Biochemist: The target is a DUF2267 domain-containing protein from Hyphomicrobiales.

Target sequence: MDELVTRLSTAAHIDAARATAAVKAILVFLDKEAPTDAVGDLMDALPGSRQALFDAKAENGEPEGFAGFGAMAAYHALTAVGLSGSEVQIVTKELLAHAREKAGEETVGRIVGSIPGLEAFI

Starting minibinder: SEAEFLVRLARAPLRHFQRQLRNTDDEGEREAIREKIRGFIALFRSLVAPYPDEAPEEVAEVIESLRRLL

Predicted complex (target, then binder):
């Protein structure tokens, strides 16, 4: 988590609190929309991510259904955190690149392939 | 432009809604899908709203394509 938060904060020029909130929002989104085993593999490769997901669910309760909205729902969730459109693009692209480096191309490919529109961030 | 990016994000969900309606015969289930489409239109409009001068024809085309499913 610390390495990822620092990477996003640097890339998007946002503070650590906002970068942390963005990671939490993306984890909640992936937990709801991506295959359970692929998300599990991703979180195994990102230290602290399971705790962050647990904390995010405790803070916001059960996520609302945006089934069929695809990556538009992720975009929206990140604007709700306070990110501009350009910050959303940078943060999401950098997070997926980091995930590729840590969890591998196959795991991220399964996630991206499962969510309509998420490929626009690759 | 940001609006062009949002147009790209909307294309796969639009195709997904089209497939859902083609594959669903029950009118109650079809109406539930249409409610999701209305929600998606509302969300898309809100996300493109800050960029009214960016790609207005492409934005309108996405909205019209979604509306044709209703």

Structural biologist: The structures and the direction of every binding change are computed, with no measurement to confirm them.

Biochemist: In the binder's first helix, E4 has no steady target contact and H16 grazes the target's G68. If we make E4->R and H16->S, do we lose predicted affinity?

Structural biologist: No, we gain it, and this becomes the parent, the design the next round builds on. R4 makes no steady contact either, and S16 only brushes the target's P116. These contacts don't explain the gain, and neither replacement can be credited alone.

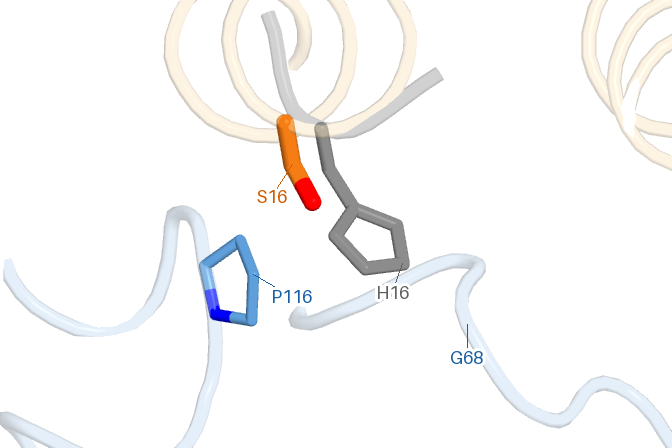
H16->S near target G68 and P116, with the old side chain gray, the new one orange and target residues blue. The close-ups each come from a single predicted structure, whose polar contacts are dashed; the discussion ignores those that don't recur across predictions.

Biochemist: G39, in the binder's second helix, lightly touches the target's F69. Would G39->P tighten or loosen the modelled grip?

Structural biologist: Loosen it, so the parent stays. P39 does rest against F69, but proline lacks the backbone NH for helical hydrogen bonding, and the strain probably outweighs the added contact.

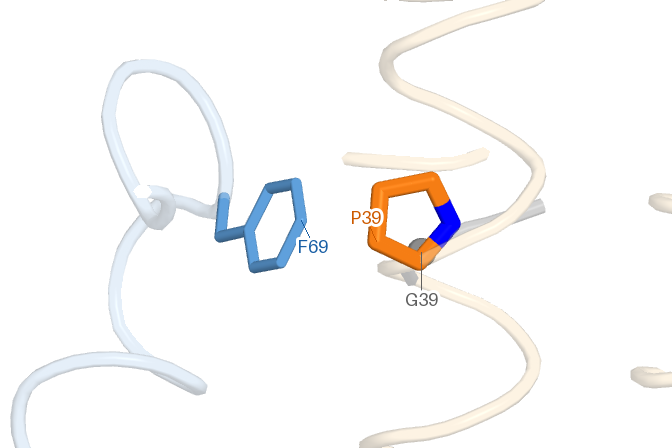
G39->P beside target F69.

Biochemist: The binder's F5, in helix one, lies against target Y75, Q89, A120 and F121. Does F5->L impair predicted binding?

Structural biologist: Yes, binding is impaired, and we keep F5. Leucine holds the other contacts but loses A120, while the binder's E2 gains a hydrogen bond to the target's S86 backbone. A smaller, nonaromatic side chain likely fills this site less well.

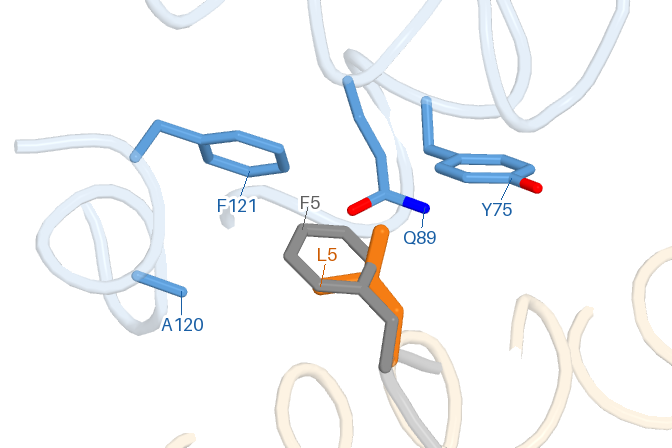
F5->L among target Y75, Q89, A120 and F121.

Biochemist: L47, in the binder's second helix, meets target M72, Y75 and H76. If we make L47->F, is affinity expected to drop?

Structural biologist: Yes, predicted affinity falls, so leucine remains. Phenylalanine touches the same residues, which leaves the loss unexplained, though a rigid ring may fit awkwardly there.

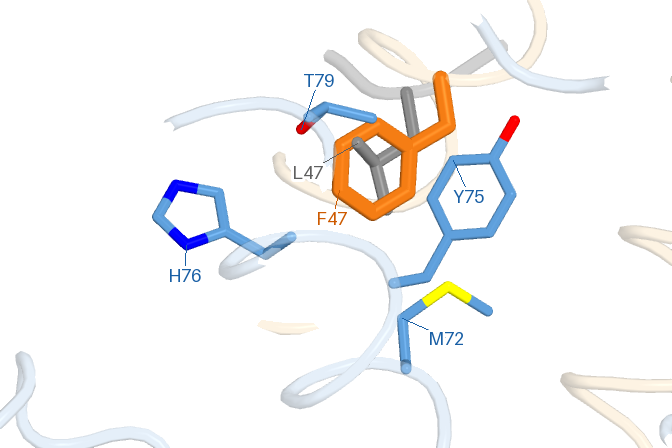
L47->F with target M72, Y75, H76 and T79.

Biochemist: Back at the binder's F5, against target Y75, Q89, A120 and F121, would F5->M tighten or loosen the computed grip?

Structural biologist: Loosen it greatly, and the parent stands. Methionine keeps Q89 and F121 but loses Y75 and A120, and binder E2 again bonds to the target's S86 backbone. A slim, flexible chain seems a poor substitute for a broad ring between aromatic neighbors.

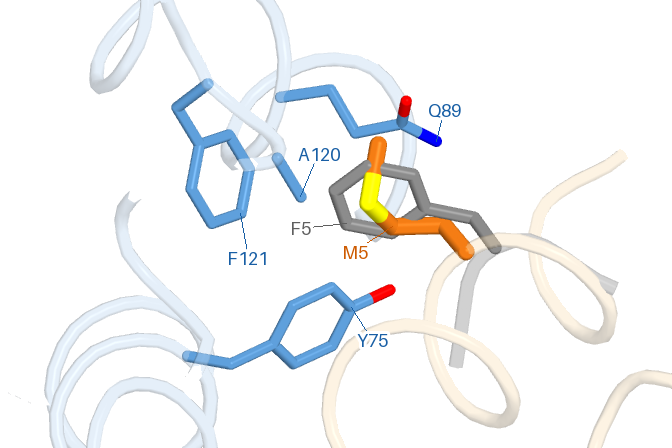
F5->M among target Y75, Q89, A120 and F121.

Biochemist: Y51, in a binder loop, skims the target's Y75 and G85. Does Y51->H impair binding in the model?

Structural biologist: No, binding is left about intact, and the parent is unchanged. H51 has no steady target contact, while the binder's E2 now leans on Y75. This peripheral position probably contributes little.

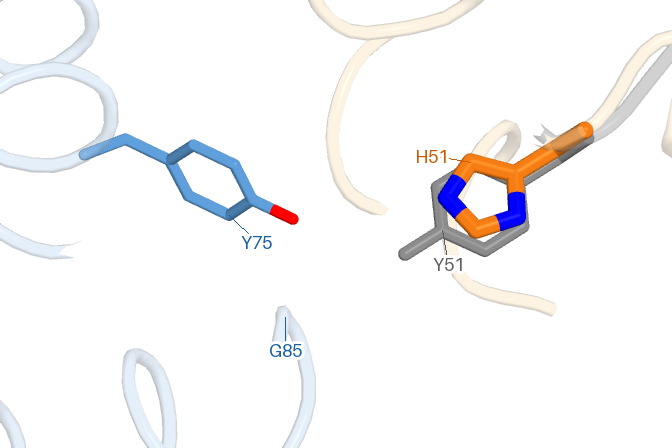
Y51->H near target Y75 and G85.

Biochemist: F40, in the binder's second helix, sits on target F69 and M72. If we make F40->Y, do we lose predicted affinity?

Structural biologist: No, we gain it, and Y40 joins the parent. It keeps both contacts. Elsewhere, binder R8 reaches target A120 and binder K36 reaches F69, while binder L9 leaves M72. The hydroxyl shows no hydrogen bond to the target, so the benefit may come from subtle repacking.

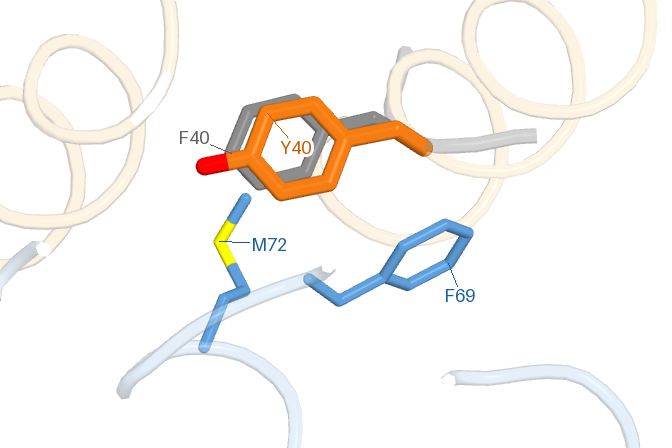
F40->Y against target F69 and M72.

Biochemist: With the binder's Y40 now on target F69 and M72, would Y40->M tighten or loosen the predicted grip?

Structural biologist: Loosen it sharply, so Y40 stays. Methionine touches the same residues, but the surroundings shift. Binder P13 and F17 meet F69, binder L9 trades target G117 for M72, and the R8 and K36 contacts vanish. A flat ring may be what organizes this patch.

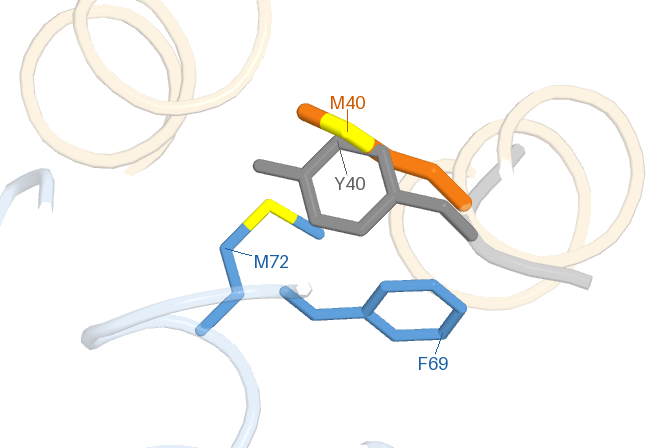
Y40->M against target F69 and M72.

Biochemist: Does Y40->H, at that same binder position over target F69 and M72, impair computed binding?

Structural biologist: No, it holds about level, and we stay with tyrosine. Histidine keeps both contacts, while binder L9 regains M72 and binder L43 reaches target F66. That supports the idea that a ring matters here, and that it can be polar.

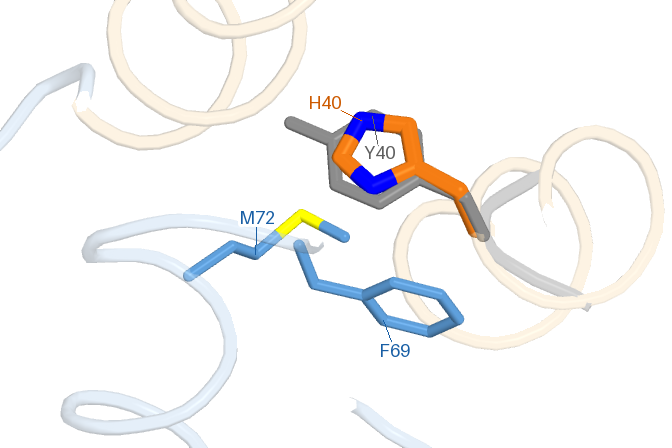
Y40->H against target F69 and M72.

Biochemist: In the binder's first helix, R8 rests on target A120 and A12 on target P116. If we make R8->V and A12->Y, does modelled affinity suffer?

Structural biologist: Yes, it falls steeply, and both are dropped. V8 hardly reaches A120, while Y12 spreads over target P116, G117 and E119. Valine is short and forms helices poorly, and tyrosine may crowd the target's loop, but their effects can't be separated.

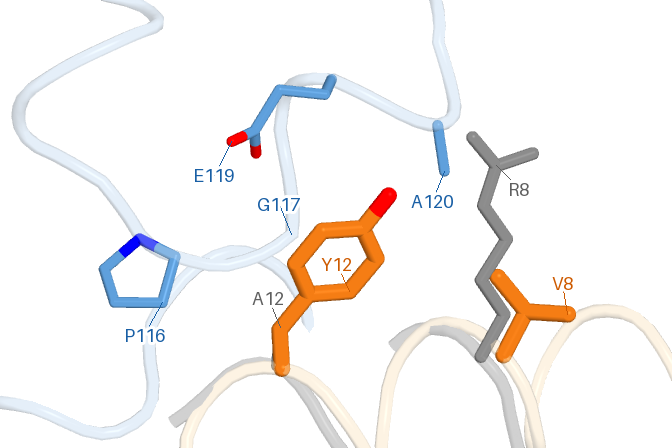
R8->V and A12->Y beside target P116, G117, E119 and A120.

Biochemist: The binder's P13, also in helix one, contacts target P116. Would P13->M tighten or loosen the expected grip?

Structural biologist: Tighten it, and M13 is carried forward. It keeps P116 and extends to target G68 and F69. Binder L6 and L9 also pick up target M72, and binder S16 settles on P116. Methionine plausibly bridges the two target loops, and removing proline may steady the helix.

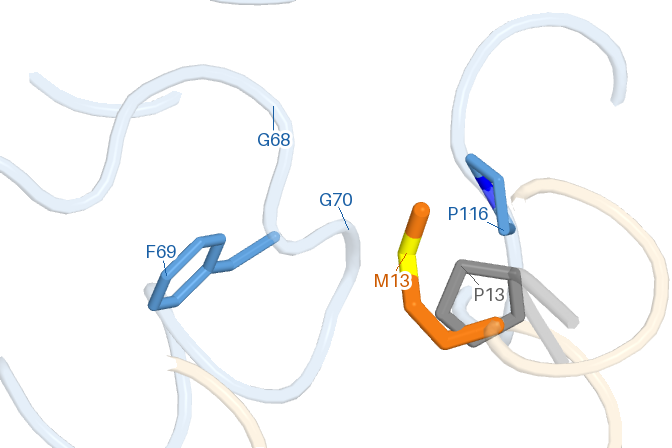
P13->M with target G68, F69, G70 and P116.

Biochemist: F17, in the binder's first helix, now just grazes target G68. Does F17->Y impair predicted binding?

Structural biologist: No, it is essentially unchanged, and F17 is retained. Tyrosine makes a hydrogen bond to the G68 backbone, but such a bond may only repay the cost of displacing water.

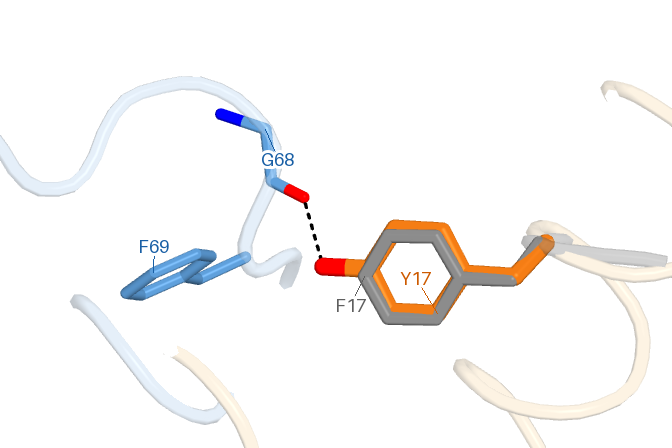
F17->Y near target G68 and F69.

Biochemist: The binder's E2, in helix one, hydrogen-bonds to target Y75 and Q89 and touches G85. Its Y40 lies on target F69 and M72. If we make E2->Y and Y40->V, do we lose computed affinity?

Structural biologist: Yes, a great deal, so neither is kept. Y2 bonds to Y75 and touches target G85 and S86, but loses Q89. V40 keeps its neighbors. Binder R8 and L9 gain contacts at target A120, and binder M13 at M72, while binder L6 leaves M72 and Y75 and L9 leaves target A71. The lost bond, the lost ring or both could be responsible.

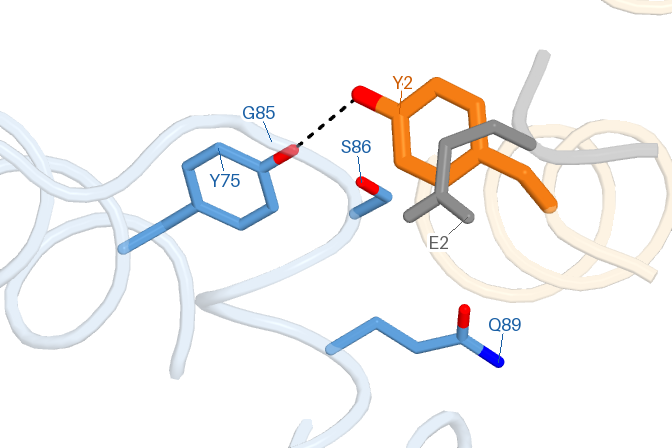
E2->Y with target Y75, G85, S86 and Q89, the old binder laid onto the new pose.

Biochemist: The binder's A12 now only skims target P116, G117 and E119. Would A12->I tighten or loosen the modelled grip?

Structural biologist: Neither, likely, and alanine stays. Isoleucine sits more firmly on P116 and G117, but binder L9 loses target Y75, so the changes may cancel.

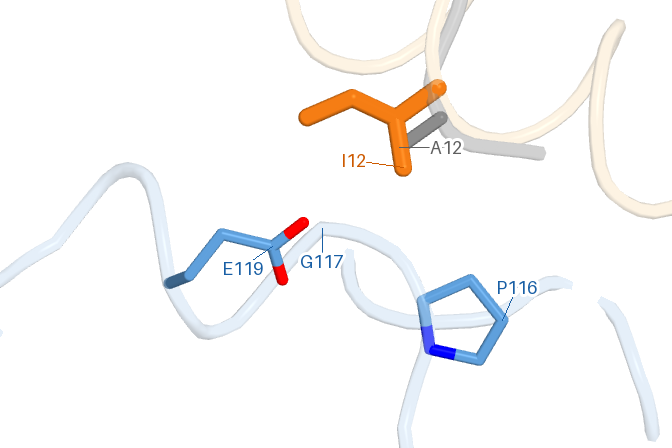
A12->I beside target P116, G117 and E119.

Biochemist: Binder F5 contacts target Y75, Q89, A120 and F121, and binder K36, in helix two, contacts target F69. Do F5->H and K36->L impair predicted binding?

Structural biologist: Yes, severely, and the parent stands. L36 still meets F69, but H5 loses A120, as does binder R8. A smaller, polar ring at position 5 is a plausible cause, given the earlier losses there, although L36 may share the blame.

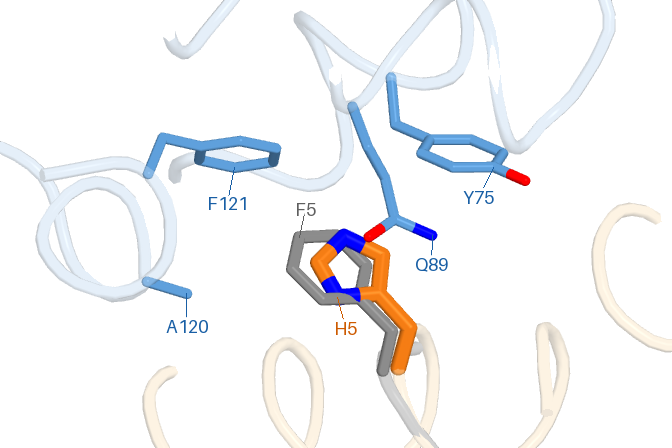
F5->H among target Y75, Q89, A120 and F121.

Biochemist: In the binder's first helix, L6 lies on target M72 and Y75, and R15 brushes target E119. If we make L6->Y and R15->N, do we lose expected affinity?

Structural biologist: Yes, it falls a long way, and neither is adopted. Y6 keeps both neighbors, while N15 has no steady contact. Binder E2 loses target G85 and its bond to Q89, and binder L9 loses Y75. Tyrosine's bulk may displace the helix, though losing a positive charge near E119 could also matter.

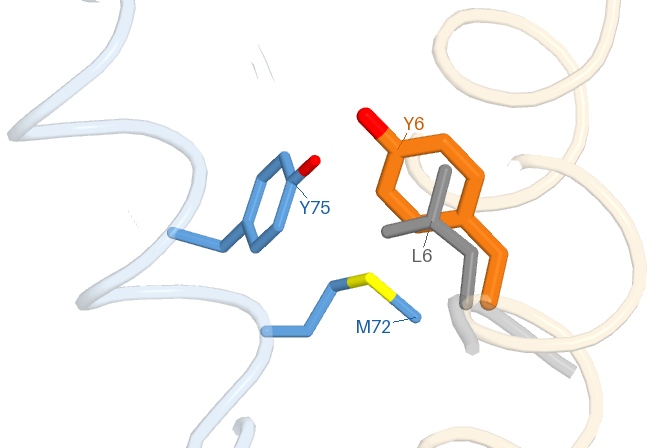
L6->Y against target M72 and Y75.

Biochemist: Which design comes out best overall?

Structural biologist: The one carrying E4->R, H16->S, F40->Y and P13->M. It is predicted to bind far better than the start, with a confidently modelled interface.

Final minibinder: SEARFLVRLARAMLRSFQRQLRNTDDEGEREAIREKIRGYIALFRSLVAPYPDEAPEEVAEVIESLRRLL

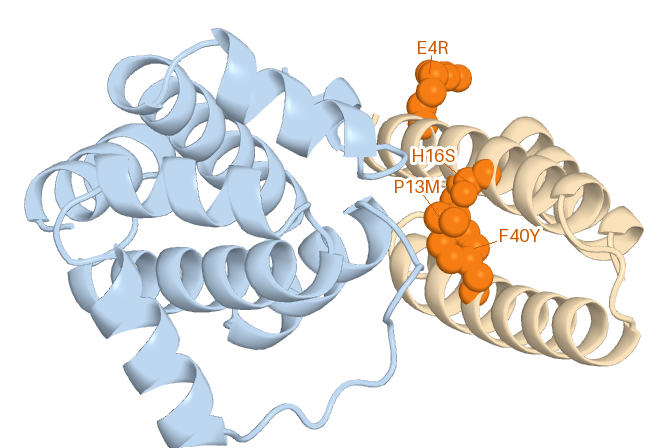
The final complex, with the target pale blue, the binder pale orange and side chains that differ from the start as orange spheres.

Biochemist: So what does this target want from a binder?

Structural biologist: The predictions favor a largely hydrophobic face across two helices. Binder L6, L9, L43, F44 and L47 cover the target's surface around M72, Y75 and H76. Position 5 does best with phenylalanine beside target Y75 and F121. Position 40 favors a ring over target F69 and M72, tyrosine or about equally histidine. Position 13 prefers methionine to proline, reaching from target F69 to P116. Binder E2 supplies hydrogen bonds to target Y75 and Q89, although it was never replaced alone.

The predictions argue against leucine or methionine at binder position 5, methionine at 40, proline at 39 and phenylalanine at 47. Tyrosine at 2, 6 or 12 is suspect, but appeared only in paired replacements. At the margins, isoleucine at 12, tyrosine at 17 and histidine at 51 make little difference, so an added contact alone is no reason to expect tighter binding.